Antibody substitutions against a Sphingomonadaceae STAS domain

A lysine stands on a strand at one side of this site, ending a short run of basic residues, while leucines and a proline give the other side a hydrophobic character. The target is a STAS domain-containing protein from Sphingomonadaceae, and the binder is an antibody Fv. All structures and binding effects here are computed predictions, not measurements.

Target sequence: MPIRLFKRKAVLSGEVDVETAETLHAWLIEAPGRTIDLGGCTHIHPACVQVVLASGAPVLALPADADLHGWLAPLFSPD

Starting design: VH: EVQLVQSGAEVKKPGASVKVSCKASGYTFTFFVMHWVRQAPGQGLEWMGRINPNSGSTNYAQKFQGRVTMTRDTSISTAYMELSRLRSDDTAVYYCARGQLFYWGQGTLVTVSS VL: QSVLTQPPSVSEAPRQRVTISCSGSSSNIEDNEVHWYQQLPGKAPKLLIYYDRPASAGVSDRFSGSKSGTSASLAISGLQSEDEADYYCAAEDLDTGRWVFGGGTKLTVL

Structure prediction before any mutation:
């Protein structure tokens, strides 16, 4: 599954599409105090990256996949 | 590069409090969970809790509920862990660690002795 | 006693394979991912395994993780003297959001 929702975290994995971004967004605004785990992702739609960056919810992990990690890590660094 | 630099070693008496700092650099401080983990001499790792640096909300291990306070100052990218009513079995190295504990601070030795 | 149970020590000869077990419950292992940390003497812990895969490109493919039911395993093949360390499993409890560590396993390469 591209997203698993638990009480306090969302775990994203595999290929994360725009429908997953919409699901994640709705879940994040439902309650405060939630975290996001991107460690299992192999592809992430840009809309999902935008949801994560704008949410105010902290990240537990960036993708372990080396190519995706290299693309994403700068977005989580100071400009 | 991601760095977590902690405050220096402390010696405390039983009943006192200690506040350990962890200054983050190399990333946007508010985007990642910060954890605190301790290790008593010759013992294993013990998770103490975590903080969302953006909101300040916390989740503490049951054992430390009521004695630990985790805070942060986002203007200086620094997380804090304060442990109160210290006793000798709180002697440990205290670590901050980011996210899923991939990046660790250097550790802060807190010694509690009379 | 820790929520996650590990053997206190394991040993094996160089170039052989060893496994380290981690037993927990449905709320921390069965429906969740397990992480493995290596701690060399005097050093901070290092994340080796995130889920069932290496945490980074710098982690040797000699390390692998697996999970079945409420148990997880770290396997180390081609044992080397520099693998002597303490190894910890860790997981997030799904009900509370709290993290737990196993008690640690000391690996000796004989």
């Amino acid at each position: 599954m591209p997203i698993r929702l638990f009480k306090r975290k969302a775990v994203l994995s595999g290929e994360v599409d725009v429908e997953t971004a919409e699901t994640l967004h709705a879940w994040l605004i439902e309650a405060p105090g939630r975290t996001i785990d991107l460690g299992g992702c192999t592809h992430i739609h840009p809309a999902c990256v935008q949801v994560v960056l704008a949410s105010g919810a902290p990240v537990l992990a960036l993708p372990a996949d080396a190519d995706l990690h290299g693309w994403l890590a700068p977005l989580f660094s100071p400009d | 590069e991601v760095q977590l630099v902690q405050s220096g070693a402390e010696v405390k008496k039983p009943g006192a409090s200690v506040k350990v700092s962890c200054k983050a650099s190399g990333y946007t401080f508010t985007f990642f969970v910060m954890h605190w983990v301790r290790q008593a001499p010759g013992q294993g790792l013990e998770w103490m809790g975590r903080i969302n640096p953006n909101s300040g909300s916390t989740n503490y291990a049951q054992k430390f509920q009521g004695r630990v306070t985790m805070t942060r100052d986002t203007s200086i990218s620094t997380a804090y862990m304060e442990l109160s009513r210290l006793r000798s079995d709180d002697t440990a190295v205290y670590y901050c660690a980011r996210g899923q504990l991939f990046y660790w601070g250097q550790g802060t030795l807190v010694t509690v002795s009379s | 006693q820790s929520v996650l149970t590990q053997p206190p020590s394991v040993s094996e000869a160089p170039r052989q394979r060893v496994t380290i077990s981690c037993s927990g419950s449905s709320s921390n292992i069965e429906d969740n991912e397990v992480h493995w940390y290596q701690q060399l003497p005097g050093k901070a812990p290092k994340l080796l395994i995130y889920y069932d895969r290496p945490a980074s490109a710098g982690v040797s493919d000699r390390f692998s993780g697996s999970k079945s039911g409420t148990s997880a395993s770290l396997a180390i093949s081609g044992l080397q003297s520099e693998d002597e360390a303490d190894y910890y499993c860790a997981a997030e409890d799904l009900d509370t959001g709290r993290w737990v560590f196993g008690g640690g396993t000391k690996l000796t390469v004989l």

H: and L: mark the antibody's heavy and light chains, and unprefixed residues belong to the target. Numbering is sequential along each chain. Each variant is built from, and compared with, the best design so far, called the incumbent.

1. What do H:F31->P and L:T96->I do to the strength of the complex? Prediction: they weaken it greatly. In the incumbent, H:F31 in CDR-H1 rests against L53 and F76 and forms a backbone hydrogen bond with V59, while the backbone of L:T96 in CDR-L3 bonds to R8. The variant has no reliable pose. Proline removes the aromatic ring and constrains the backbone, a plausible cause, but the substitutions are not tested separately.

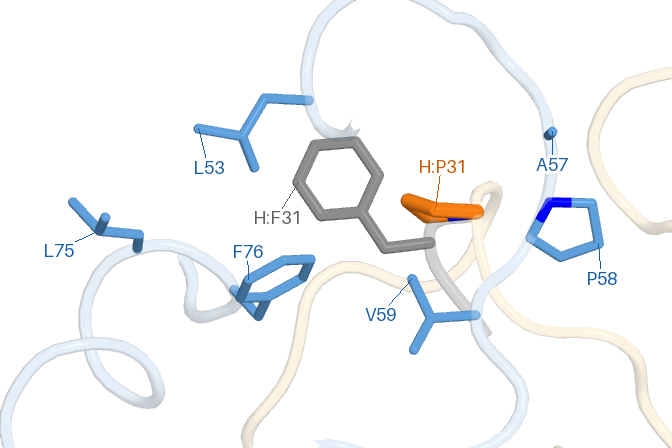
H:F31->P, overlaid on the incumbent's pose near L53, V59 and F76, with the old side chain gray, the new one orange and target residues blue. Here and below, any dashes link polar atoms that lie close in one sampled model; the text counts only contacts that most of the models share.

2. How do H:N54->L and L:E92->Q affect recognition of the target? Prediction: recognition suffers badly. H:N54 in CDR-H2 hydrogen-bonds to the G56 backbone, and L:E92 in CDR-L3 forms a salt bridge with K9. Leucine's side chain cannot hydrogen-bond and glutamine has no charge, so either could explain why no dependable complex emerges.

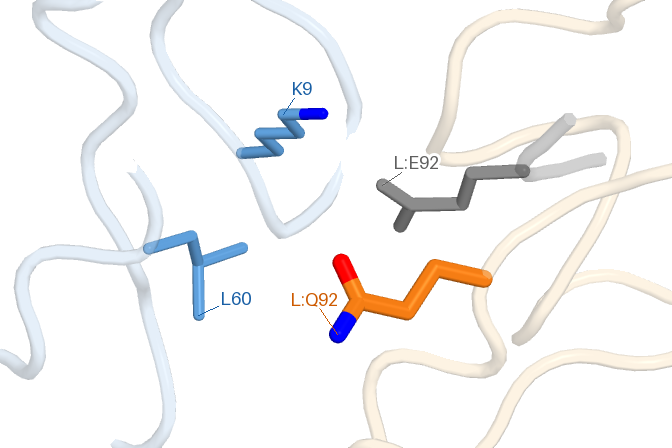
L:E92->Q with K9 and L60.

3. Will H:F31->Y and L:Y50->F let the binder engage the target more strongly? Prediction: no, far less strongly, with no settled pose. The first adds a hydroxyl to the ring facing hydrophobic L53 and F76. The second removes one from a framework tyrosine that hydrogen-bonds to D37 and touches G39 and A61. Either may be costly.

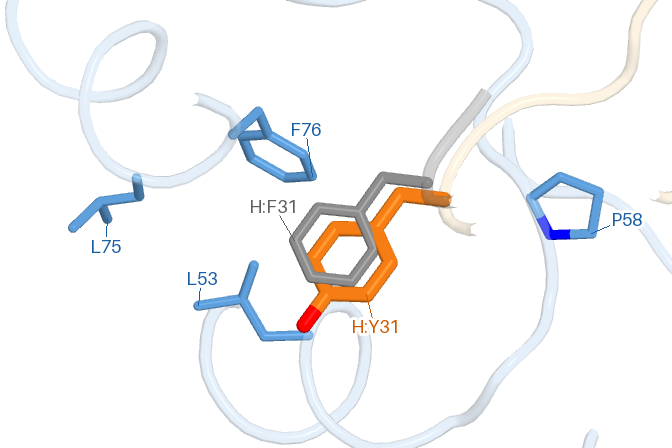
H:F31->Y, overlaid on the incumbent's pose near L53 and F76.

4. Which binds more strongly, the L:G97->D variant or the incumbent? Prediction: the incumbent. The CDR-L3 glycine only grazes R8, whereas aspartate lies against it. Added contact does not explain the loss; perhaps the loop needs glycine's backbone freedom.

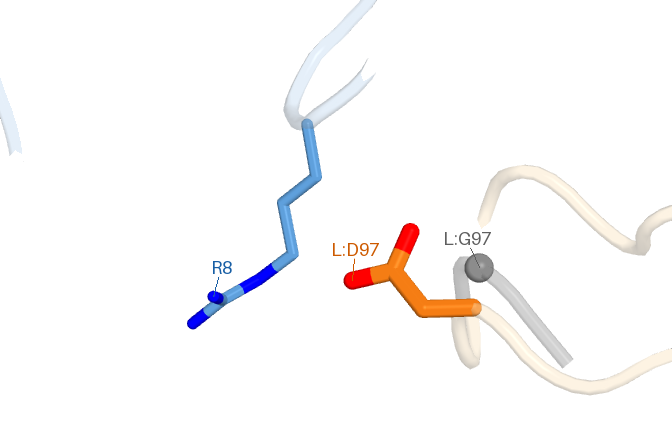
L:G97->D beside R8.

5. Does the variant with H:V33->F and H:N52->L bind more tightly than the incumbent? Prediction: no, binding is much weaker. H:V33 in CDR-H1 sits against P58 and L60, with a backbone hydrogen bond to V59, and H:N52 in CDR-H2 also touches P58. The variant cannot be placed with confidence. Enlarging both neighbours at once may overcrowd the proline.

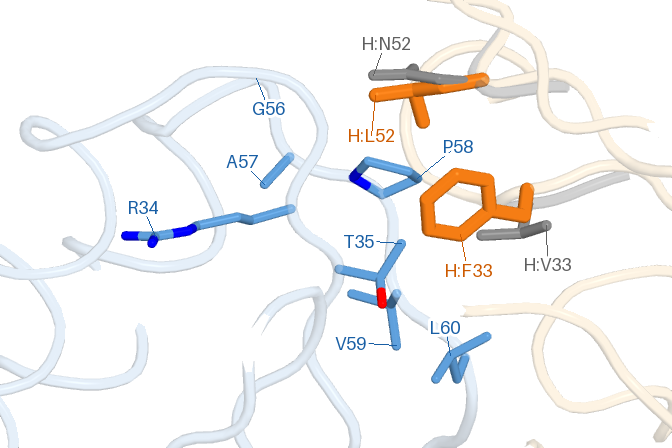
H:V33->F and H:N52->L, overlaid on the incumbent's pose around P58, V59 and L60.

6. Should the variant with H:N52->D and H:Q100->N count as an upgrade or a downgrade? Prediction: an upgrade. H:D52 keeps the contact with P58. In CDR-H3, H:N100 retains glutamine's packing and backbone hydrogen bond with L60 and adds a hydrogen bond to D37. The shorter amide may suit that acid better, though neither substitution can be credited alone. Both carry forward.

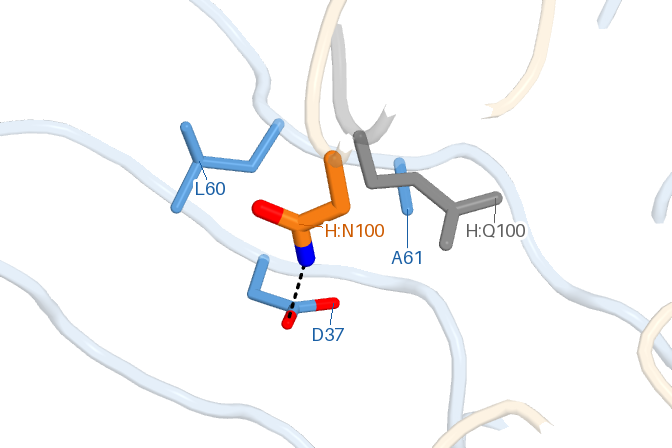
H:Q100->N among D37, L60 and A61.

7. What do H:N54->S and H:N100->E do to the strength of the complex? Prediction: they weaken it sharply. Serine scarcely reaches G56, losing that hydrogen bond. Glutamate still touches L60 and gains a salt bridge with K9, but gives up the bonds to D37 and the L60 backbone. Also lost are H:F32 against L62, L:Y50 against A61 and the L:N32 hydrogen bond to K9. The new charge pair apparently cannot offset this wider disruption.

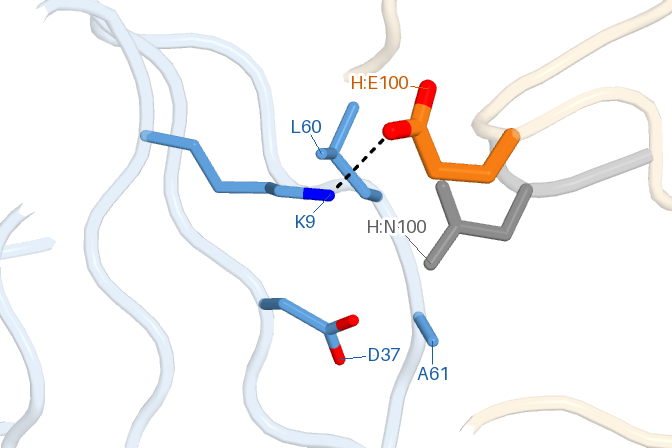
H:N100->E with K9, D37, L60 and A61.

8. How does L:G97->D affect recognition when made in the current incumbent? Prediction: recognition suffers greatly. Where glycine merely brushes R8, aspartate now both lies against it and forms a salt bridge. These contacts do not account for the result, which again suggests a cost in loop shape.

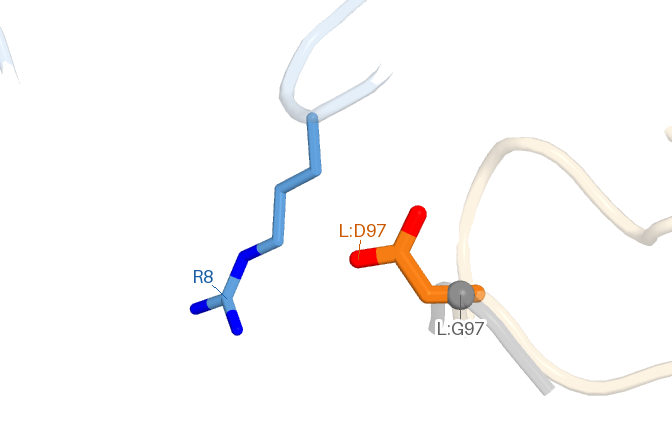
L:G97->D next to R8.

9. Will H:V33->L let the binder engage the target more strongly? Prediction: yes, more strongly. Leucine meets P58 and L60 just as valine does, and its longer side chain probably fills this hydrophobic space better. Elsewhere, the L:L94 backbone gains a hydrogen bond to R8, although L:E33 comes close to the like-charged D37. This variant becomes the incumbent.

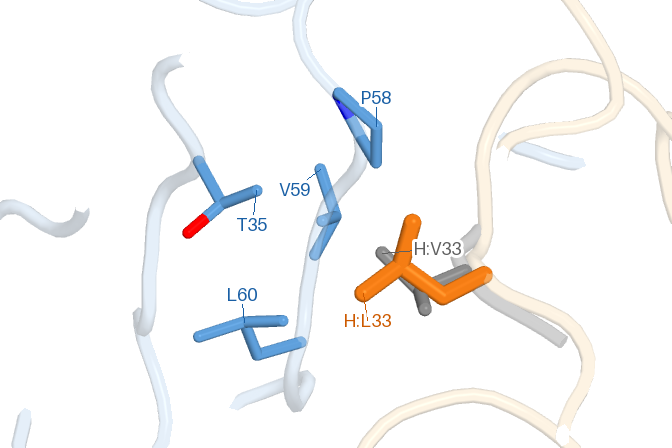
H:V33->L with P58, V59 and L60.

10. Which binds more strongly, the H:Y27->S variant or the incumbent? Prediction: the incumbent, by a wide margin. The tyrosine makes only glancing contact with F76, S77 and P78, yet with serine no credible pose is found. So little contact cannot explain this; the ring may instead support CDR-H1, which carries H:F31, H:F32 and H:L33.

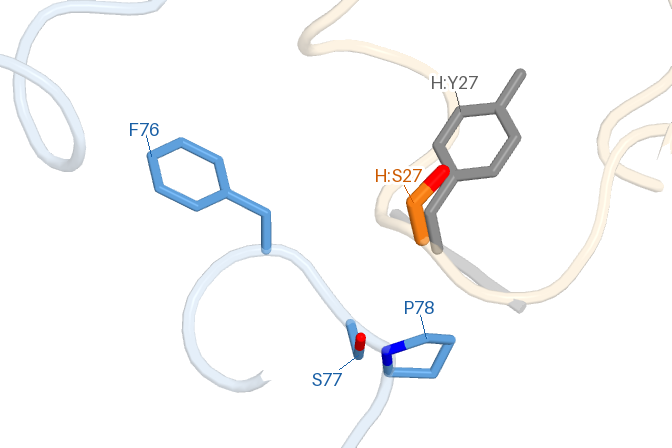
H:Y27->S, overlaid on the incumbent's pose near F76, S77 and P78.

11. Does the H:F102->W variant bind more tightly than the incumbent? Prediction: no, binding is essentially unchanged. This CDR-H3 phenylalanine rests on A61, and tryptophan extends the contact to A64. There seems to be room for the larger ring but little reward from a small alanine. The incumbent keeps phenylalanine.

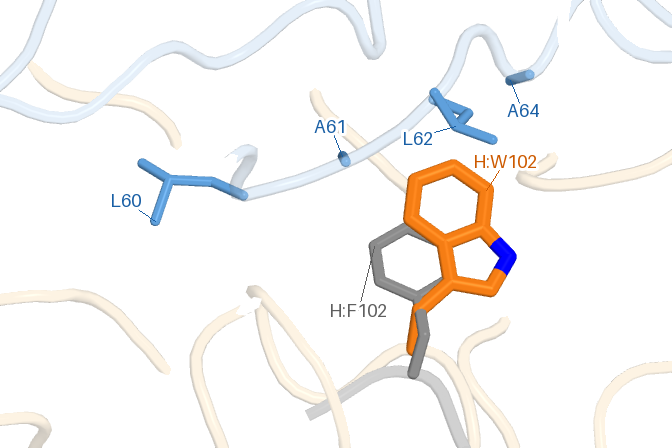
H:F102->W beside A61 and A64.

12. Should L:N32->D count as an upgrade or a downgrade? Prediction: an upgrade. In CDR-L1, a hydrogen bond to K9 becomes a salt bridge. L:Y51 also settles against V11, and the close approach of L:E33 to D37 disappears. Aspartate likely works by adding a complementary charge with almost no change of shape. The substitution is kept.

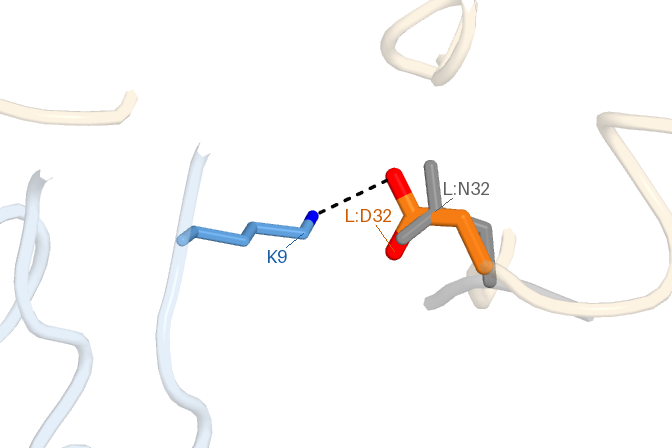
L:N32->D beside K9.

13. What does H:D52->L do to the strength of the complex? Prediction: it weakens it. Leucine keeps the P58 contact and also reaches the target's G33. H:N54 now touches P58, but H:L33 no longer does. A bulkier residue here may displace a more useful neighbour, consistent with the crowding proposed for variant 5.

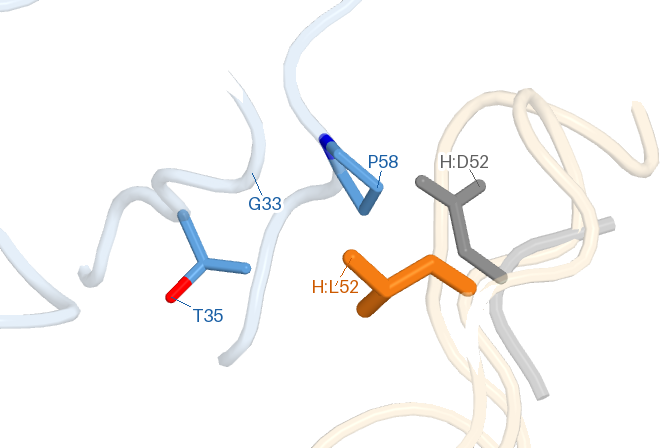
H:D52->L with the target's G33, T35 and P58.

14. How do H:N54->I and L:E92->D affect recognition of the target? Prediction: recognition suffers severely, and the pose is unresolved. Isoleucine cannot replace asparagine's hydrogen bond to G56. Aspartate keeps the charge that pairs with K9 but may be too short to reach it. Either substitution, or both, could be responsible.

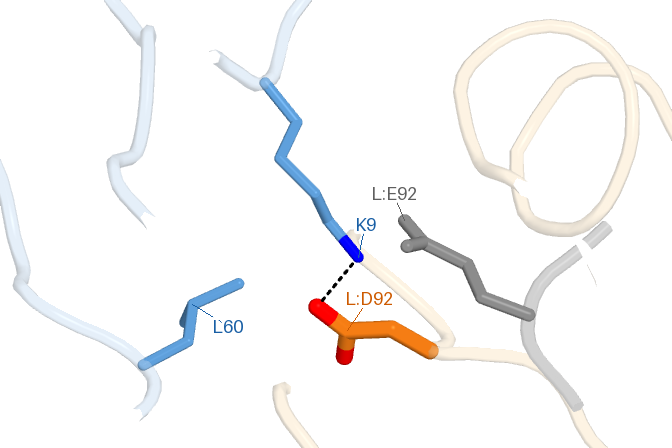
L:E92->D with K9 and L60.

15. Will H:Y27->S let the current incumbent engage the target more strongly? Prediction: no, far less strongly. Tyrosine still only skims F76, S77 and P78, and serine again leaves no trustworthy pose. The repeat fits a structural role for the ring without proving one.

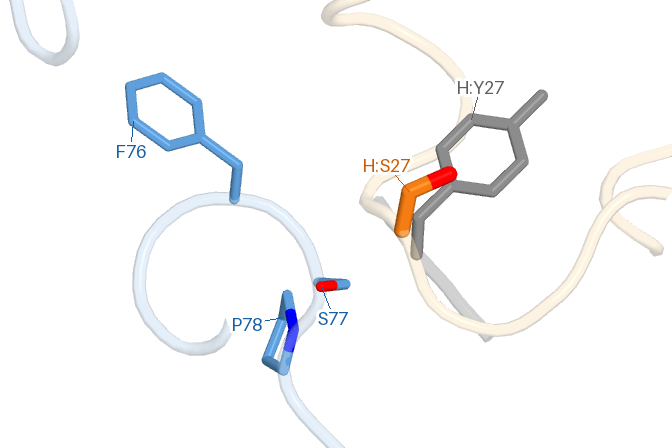
H:Y27->S, overlaid on the incumbent's pose beside F76, S77 and P78.

The best design overall is variant 12, which carries H:V33->L, H:N52->D, H:Q100->N and L:N32->D. It is predicted to bind far better than the start, with a confidently modelled interface.

Final design: VH: EVQLVQSGAEVKKPGASVKVSCKASGYTFTFFLMHWVRQAPGQGLEWMGRIDPNSGSTNYAQKFQGRVTMTRDTSISTAYMELSRLRSDDTAVYYCARGNLFYWGQGTLVTVSS VL: QSVLTQPPSVSEAPRQRVTISCSGSSSNIEDDEVHWYQQLPGKAPKLLIYYDRPASAGVSDRFSGSKSGTSASLAISGLQSEDEADYYCAAEDLDTGRWVFGGGTKLTVL

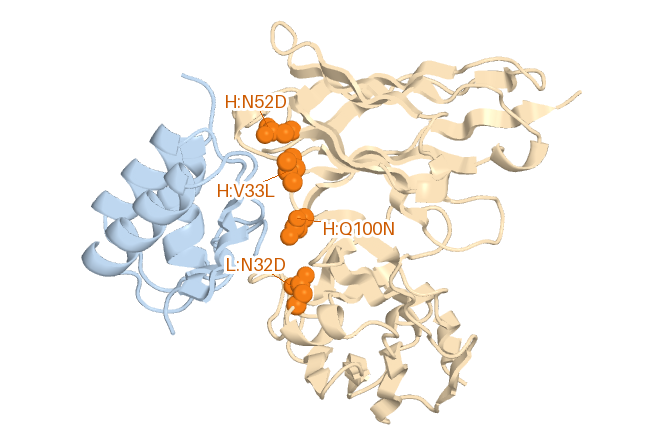
The final complex, with the target pale blue, the binder pale orange and side chains that differ from the start as orange spheres.

What does this target want from a binder? The predictions favor hydrophobic side chains on one side of the site: phenylalanines at H:31 and H:32 against L53, V59, L62 and F76, and leucine at H:33 against P58 and L60. Backbone hydrogen bonds from H:T28 to F76, H:F31 to V59 and H:N100 to L60 secure this region. Compact polar residues at H:52, H:54 and H:100 accompany the best result, although the H:N100 bond to D37 is absent from the final model.

On the other side, the predictions favor acids around K9, with aspartate at L:32 and glutamate at L:92, while L:Y50 supplies a hydrogen bond to D37. The cases for H:F31, H:N54, L:Y50 and L:E92 rest on their contacts and on paired substitutions, so their individual importance is uncertain.

The predictions argue against leucine at H:52, serine in place of H:Y27 and aspartate in place of L:G97, and show no benefit from enlarging H:F102. The charge they favor is one added where a side chain already meets its partner; a salt bridge gained while disturbing neighbours or replacing a loop glycine is best avoided.